# Substitutions in a nanobody directed at a Bacillota GAT domain-containing protein

The target was a GAT domain-containing protein from Bacillota, and the sequence used may represent a single domain of it.

Target sequence: MADYNDSKNSKDKPRWMQEPSLRNIPEEKLDFLQKMVFESNNLSQKELMPFLMALAQRSRAANITFTQEEMTAIIEAIKKYSTPEELMKMNQIMKLMQRRK

The site was mostly helical. It comprised target residues K35, M36, F38, E39 and N41, the loop residues N42 and L43, and a further helical stretch presenting K46, E47, P50, F51, M53, A54, L55 and R58. It thus offered two acidic side chains beside a hydrophobic patch.

The binder was a nanobody (VHH) of 118 residues, numbered here sequentially and not by an antibody convention.

Starting design: QVQLVESGGGLVQAGGSLRLSCVVSGSIFSNTRVGWYRQAPGKQRELVAAIFSSGLIAYVDSVKGRFTISKDNAKKTVYLQMNSLKPEDTADYFCNLRPYGGGRLDVWGQGTQVTVSS

Backbone model:
Amino acid sequence: MADYNDSKNSKDKPRWMQEPSLRNIPEEKLDFLQKMVFESNNLSQKELMPFLMALAQRSRAANITFTQEEMTAIIEAIKKYSTPEELMKMNQIMKLMQRRK
Amino acid sequence: QVQLVESGGGLVQAGGSLRLSCVVSGSIFSNTRVGWYRQAPGKQRELVAAIFSSGLIAYVDSVKGRFTISKDNAKKTVYLQMNSLKPEDTADYFCNLRPYGGGRLDVWGQGTQVTVSS
Repeated sequence: MADYNDSKNSKDKPRWMQEPSLRNIPEEKLDFLQKMVFESNNLSQKELMPFLMALAQRSRAANITFTQEEMTAIIEAIKKYSTPEELMKMNQIMKLMQRRK
Repeated sequence: QVQLVESGGGLVQAGGSLRLSCVVSGSIFSNTRVGWYRQAPGKQRELVAAIFSSGLIAYVDSVKGRFTISKDNAKKTVYLQMNSLKPEDTADYFCNLRPYGGGRLDVWGQGTQVTVSS
């Protein structure tokens, strides 16, 4: 989770967001994803379901969605910087924001 | 150093409306999660609505469509508009502020009582 923290690199993006493979994904989508992962980590069990429902609703309303290709690229890019548990959380949130067929 | 003062509670008939206010004193209103919780006698405190630092707004199912949370950054005030009130909404309502930066303790107000009669 150090890459989601602004302690040492307050002016720089997290390292995973700088991967060349993510160049074609709008930065605002990556920023939104990072914020959602951060906020989800600070929730009690009773707060999590309302948060996830609100996230899914806002994703659809604002057209902040990810294609399967984008999700694959993000997972590959963050793999080198994340524990398996962090990867699972990121993937879970992206699936809620997945573009429907 | 941060204090929360709720107001706007009271007695109201079922179907009625109330607007709760929570005035935040101190300098850390930006980049915080703000929310309203409620506690009925003999029950655990539960989330009602929250505005996350990202701007995301969440409601519990039991109040969706009836309650609206909002904030005014200039006045450092958080609001809860409660419409179509039901007797089961009877509770003490507490404002909550969670500072950005993880590991910080929540700040709570003293609460304001809402009683909905049938």

Every structure and every effect on binding described here was computed, and none was measured.

In the starting model, nanobody residues R33 (CDR1) and R98 (CDR3) formed salt bridges with target E47. In CDR2, S53 and S54 hydrogen-bonded to target E39, while F52, L56 and A58 covered the hydrophobic patch. CDR3 residue Y100 lay against target F38, and framework residues Y37, Q44 and L47 also reached the target. Each round modified the best design so far, termed the incumbent, and was compared with it.

## Round 1: Y59I

As a result of Y59I, predicted affinity was neither appreciably gained nor lost. Tyrosine and isoleucine at this CDR2 position both only grazed target P50, which suggested that the aromatic ring contributed little to the interface. The starting design remained the incumbent.

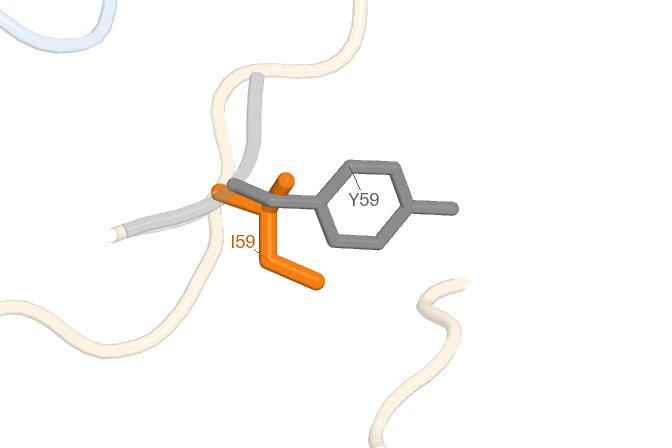
Y59I, with the old side chain in gray and the new one in orange; target residues, blue in close-ups, are too distant to be drawn here. Dashes in these pictures mark polar contacts in a single prediction; a bond that most other predictions lack is treated as absent in the text.

## Round 2: F52W and A58L

The F52W/A58L variant was predicted to lose much of its affinity and was discarded. In the incumbent's CDR2, F52 rested against target E39, L43 and F51, and A58 against target P50. The variant could not be placed reliably on the target. Both substitutions added bulk at existing contacts, so crowding was plausible, but their effects were not separated.

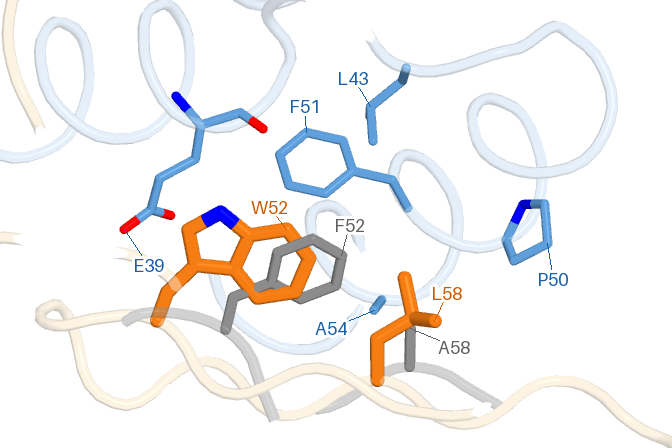
F52W and A58L with target E39, L43, P50, F51 and A54.

## Round 3: S53Y

For S53Y, computed affinity stayed near that of the incumbent, which was kept. S53 had hydrogen-bonded to target E39 through both backbone and side chain. Tyrosine preserved the backbone bond and leaned against target F38 and E39, but the side-chain bond disappeared, as did the backbone bond from neighbouring S54 to E39. The new packing may have offset the polar losses.

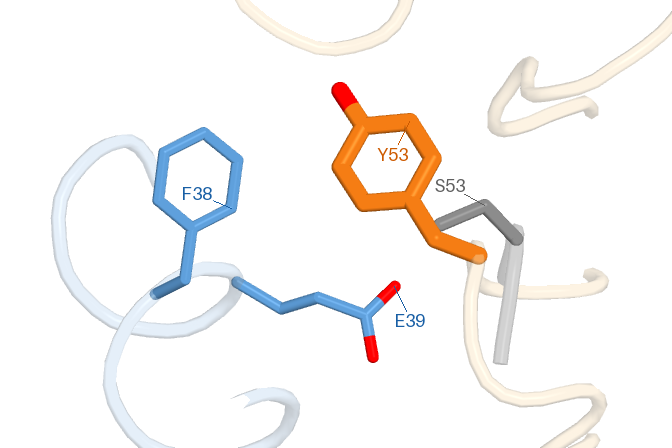
S53Y with target F38 and E39.

## Round 4: S53R and A58Q

With S53R and A58Q, the binder was expected to bind far less tightly, and the pair was dropped. No dependable complex emerged to show what replaced the bonds from S53 to target E39 or the contact of A58 with target P50. Since position 53 had accepted tyrosine, suspicion fell on the larger residue at 58, although a cost from arginine could not be excluded.

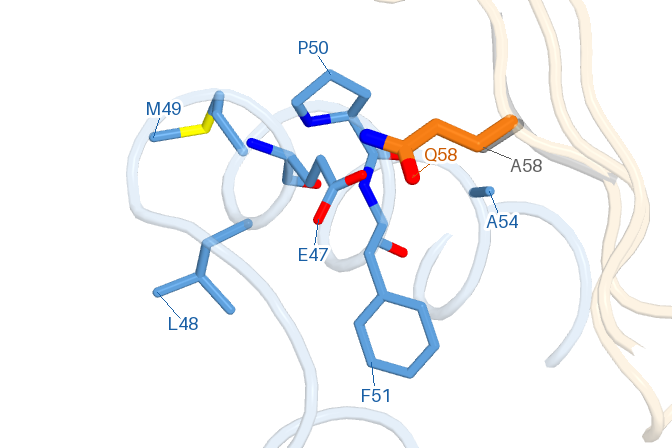
A58Q, laid onto the earlier design's pose, with target E47, P50, F51 and A54 among the residues drawn.

## Round 5: R33P

R33P resulted in a large loss of predicted affinity and was not retained. The CDR1 arginine had formed a salt bridge with target E47, and the variant's binding mode was uncertain. Proline removes the positive charge and also restricts the backbone, so either the missing ion pair or an altered loop could have been responsible.

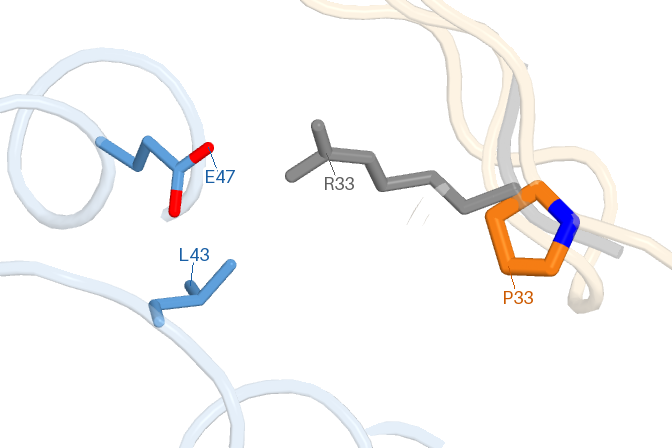
R33P, laid onto the earlier design's pose, with target L43 and E47.

## Round 6: S53Q and L56V

The S53Q/L56V variant was predicted to lose affinity and was set aside. Q53 kept only the backbone hydrogen bond to target E39. L56 had contacted target F51, A54, L55 and R58, whereas the shorter valine lost L55 and picked up M36. Nanobody G55 also gained a backbone hydrogen bond to target R58. Valine may have filled the hydrophobic patch less well, but neither substitution was tested alone.

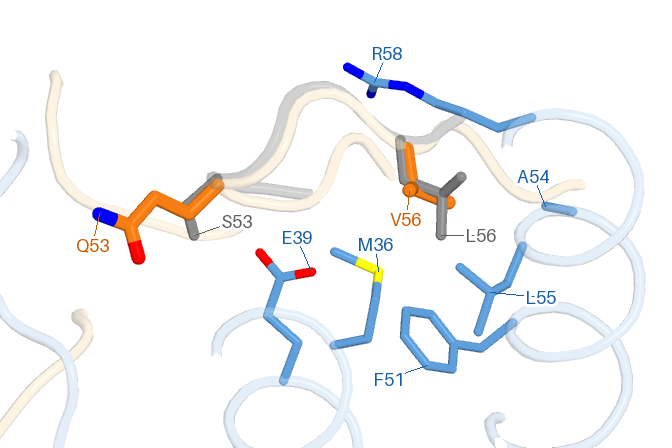
L56V and S53Q with target M36, E39, F51, A54, L55 and R58.

## Round 7: L56M

For L56M, modelled affinity was diminished relative to the incumbent, so leucine stayed. Methionine retained all of leucine's partners and also reached target M36, while nanobody F52 lost its contact with target L43. The longer, more flexible side chain may have shifted the seating of CDR2, extending one contact at the expense of another.

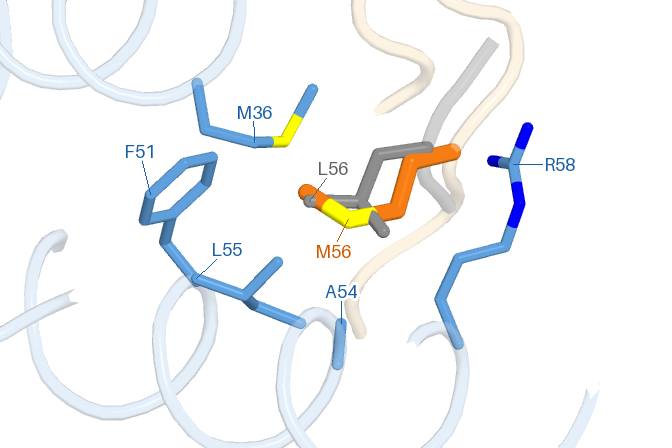
L56M with target M36, F51, A54, L55 and R58.

## Round 8: G55W

With G55W, the binder was expected to bind much less tightly, and the substitution was rejected. G55 in CDR2 had only brushed target R58, and the tryptophan variant had no well-defined position on the target. Glycine permits backbone turns that other residues adopt poorly, so the cost may have come from loop geometry as well as bulk.

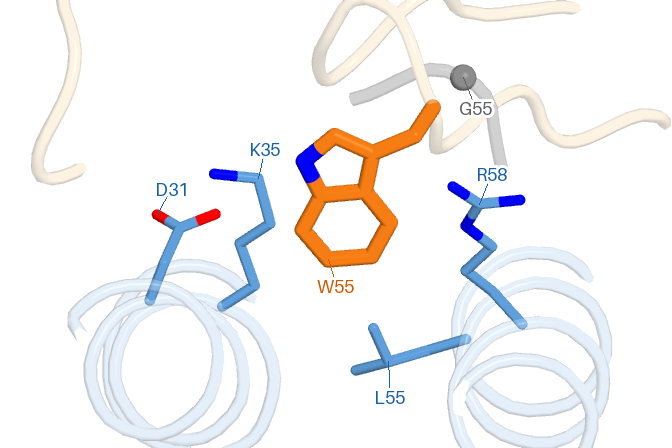
G55W with target D31, K35, L55 and R58.

## Round 9: I57A

As a result of I57A, predicted affinity fell sharply, leaving the incumbent in place. I57 had made only marginal contact with target A54, and the variant gave no trustworthy complex. Direct contacts did not explain the loss. Isoleucine might instead have supported the CDR2 segment that presents L56 and A58.

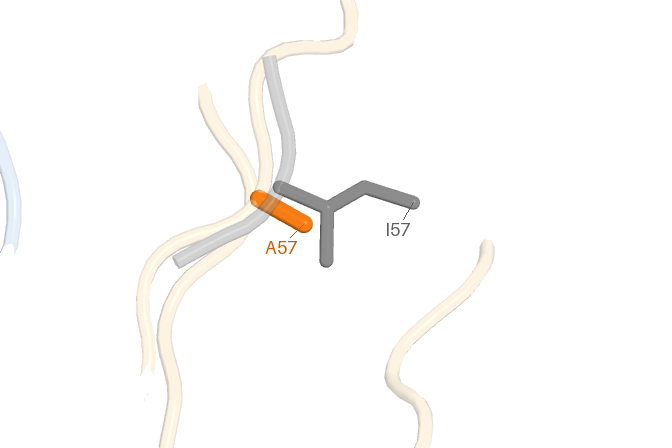
I57A, with no target residue near enough to be drawn.

## Round 10: R33Y and L56V

The R33Y/L56V variant was predicted to lose affinity and was not carried forward. Its placement was too uncertain for contacts to be assigned. Tyrosine could not reproduce the salt bridge from R33 to target E47, and valine shortened the side chain that had covered target F51, A54, L55 and R58. Either change could have contributed.

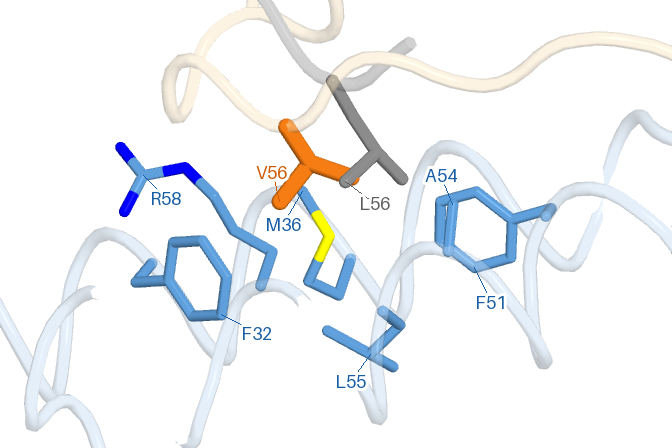
L56V with target F32, M36, F51, A54, L55 and R58.

## Round 11: I57L

For I57L, computed affinity was greatly diminished, and isoleucine was kept. The original residue had scarcely reached target A54, yet its isomer left the binding mode unresolved, so contacts again offered no explanation. Taken with I57A, this suggested a need for isoleucine's β-branched shape, which favors an extended backbone, beyond hydrophobicity alone.

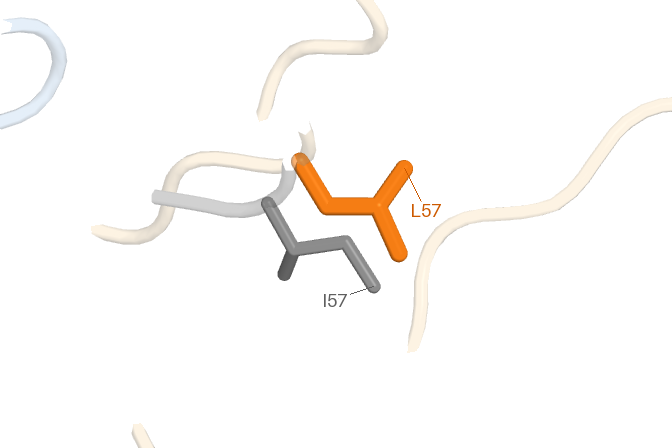
I57L, with no target residue within drawing distance.

## Round 12: A58L

With A58L alone, the binder was expected to bind far less tightly, and the incumbent stood. The alanine methyl group had sat against target P50, whereas the leucine variant could not be positioned with confidence. The surfaces probably approached too closely here for a larger side chain. A58L was therefore sufficient to account for round 2, leaving the effect of F52W unknown.

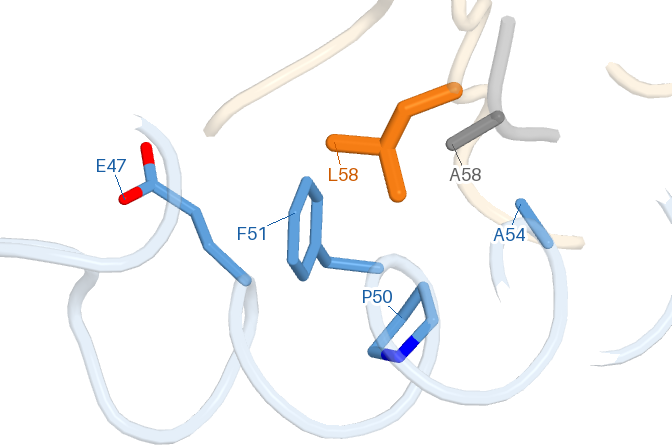
A58L with target E47, P50, F51 and A54.

## Round 13: A58Y and R98V

A58Y and R98V together produced a large loss of predicted affinity and were discarded. No reliable complex was obtained. Tyrosine introduced a ring where alanine had met target P50. Valine removed the CDR3 arginine that had paired with target E47 and hydrogen-bonded to the backbone of target N42. Crowding and lost charge pairing were both credible causes.

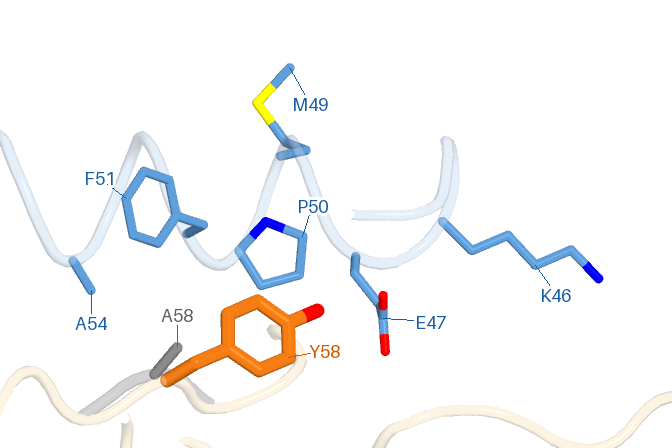
A58Y, laid onto the earlier design's pose, with target K46, E47, M49, P50, F51 and A54.

## Round 14: S53G

The S53G variant was predicted to gain affinity and became the incumbent. Glycine gave up the side-chain hydrogen bond to target E39 but kept the backbone bond. Framework residue Y37, already hydrogen-bonded to target E47, now also made close nonpolar contact with it. As S53Y had suggested, the serine hydroxyl appeared dispensable, and glycine's flexibility may have let the nanobody settle more favorably.

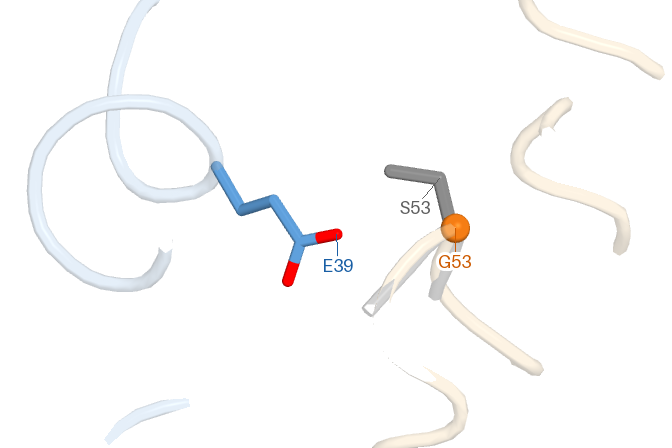
S53G with target E39.

## Round 15: Y100S and R104K

For Y100S with R104K, modelled affinity improved over the incumbent, and both CDR3 substitutions were carried forward alongside S53G. Y100 had rested on target F38, whereas serine only skirted F38 and E39. Neither arginine nor lysine at nanobody position 104 made a persistent target contact. The contacts did not explain the gain, and neither substitution could be credited individually.

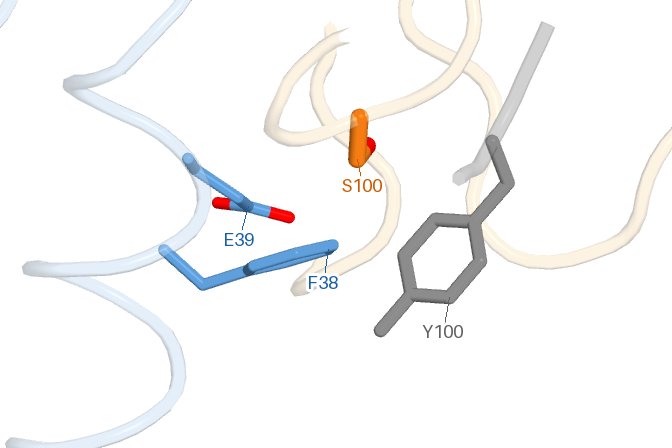
Y100S with target F38 and E39.

## Round 16: L56F and R98K

With L56F and R98K, the binder was expected to bind much less tightly, and neither was adopted. F56 kept leucine's partners and added target M36, while K98 preserved the salt bridge to target E47 and the bond to the N42 backbone. Nanobody G101 and G103 even gained backbone hydrogen bonds to target N41 and N42, respectively. These contacts gave no evident reason for the loss. A poorer fit of the rigid ring, or lysine's more limited hydrogen-bonding geometry, remained possible.

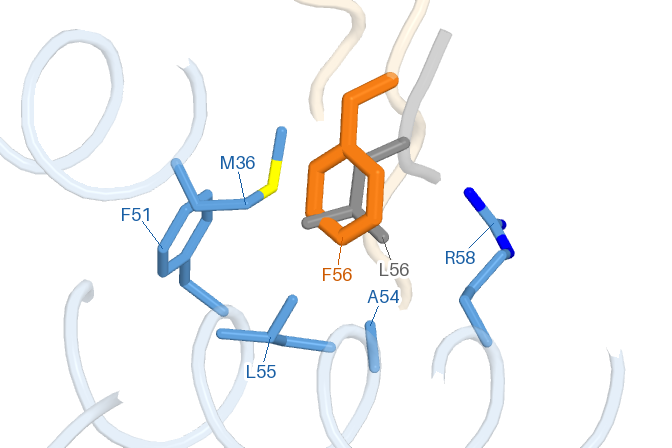
L56F with target M36, F51, A54, L55 and R58.

## Round 17: G55R

As a result of G55R, much of the predicted affinity was lost, and the incumbent was unchanged. Glycine had lain just within reach of target R58, and the variant's orientation on the target was undetermined. Repulsion between the arginines was conceivable, but the similar outcome with uncharged tryptophan pointed to the removal of glycine itself.

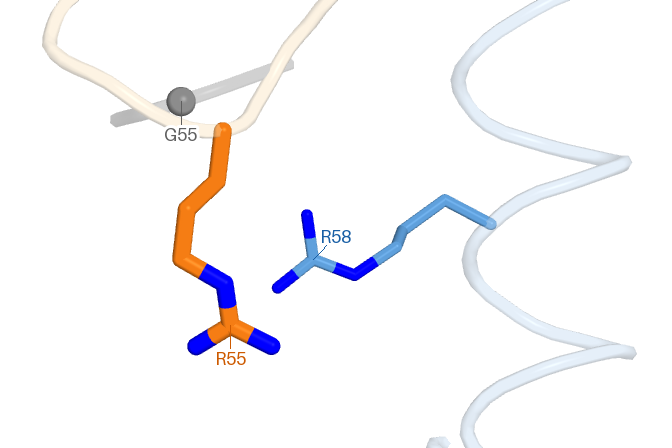
G55R, laid onto the earlier design's pose, with target R58.

## Round 18: G55N

The G55N variant was predicted to suffer a large loss of affinity and was not retained. Asparagine made the same glancing contact with target R58 as glycine, so the contacts did not account for the result. Aromatic, charged and small polar replacements had all fared poorly, consistent with a CDR2 turn that depended on glycine.

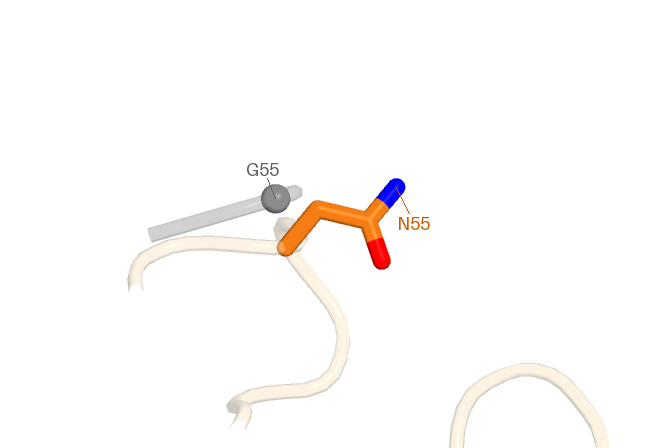
G55N, with no target residue close enough to appear.

## The design carrying S53G, Y100S and R104K

The best design overall was the incumbent established in round 15. It was predicted to bind far better than the starting design, and its interface was modelled with moderate confidence.

Final design: QVQLVESGGGLVQAGGSLRLSCVVSGSIFSNTRVGWYRQAPGKQRELVAAIFGSGLIAYVDSVKGRFTISKDNAKKTVYLQMNSLKPEDTADYFCNLRPSGGGKLDVWGQGTQVTVSS

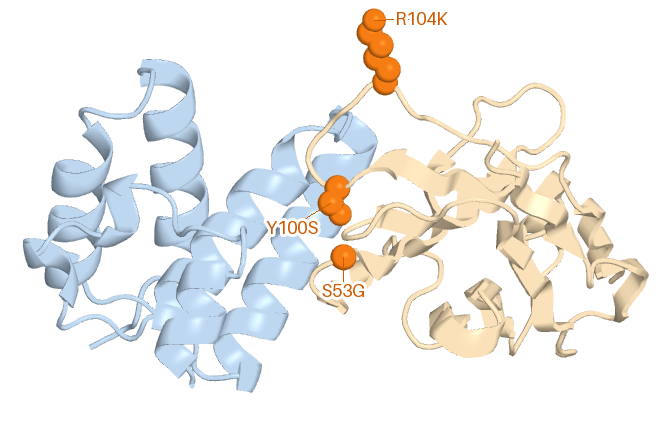
The whole final complex, with the target in pale blue, the binder in pale orange and the side chains that differ from the start as orange spheres.

For this target, the predictions favored a binder that engaged both glutamates and fitted closely over the hydrophobic patch. Target E47 was met by the positive charges of nanobody R33 and R98, supported by Y37 and L47, while Q44 hydrogen-bonded to target K46. Target E39 was held by hydrogen bonds from S54 and the G53 backbone. The patch around target P50 and F51 was best served by aromatic F52, leucine at 56 and a small alanine at 58. Serine at 100 and lysine at 104 were favored as a pair.

The predictions argued against enlarging nanobody A58 or replacing G55 or I57, although the latter two hardly met the target. Every variant that altered R33, L56 or R98 also fared worse, often with a second substitution present. Additional contacts were no assurance of higher predicted affinity, and the favored design kept both arginines and a compact CDR2 with glycine at positions 53 and 55.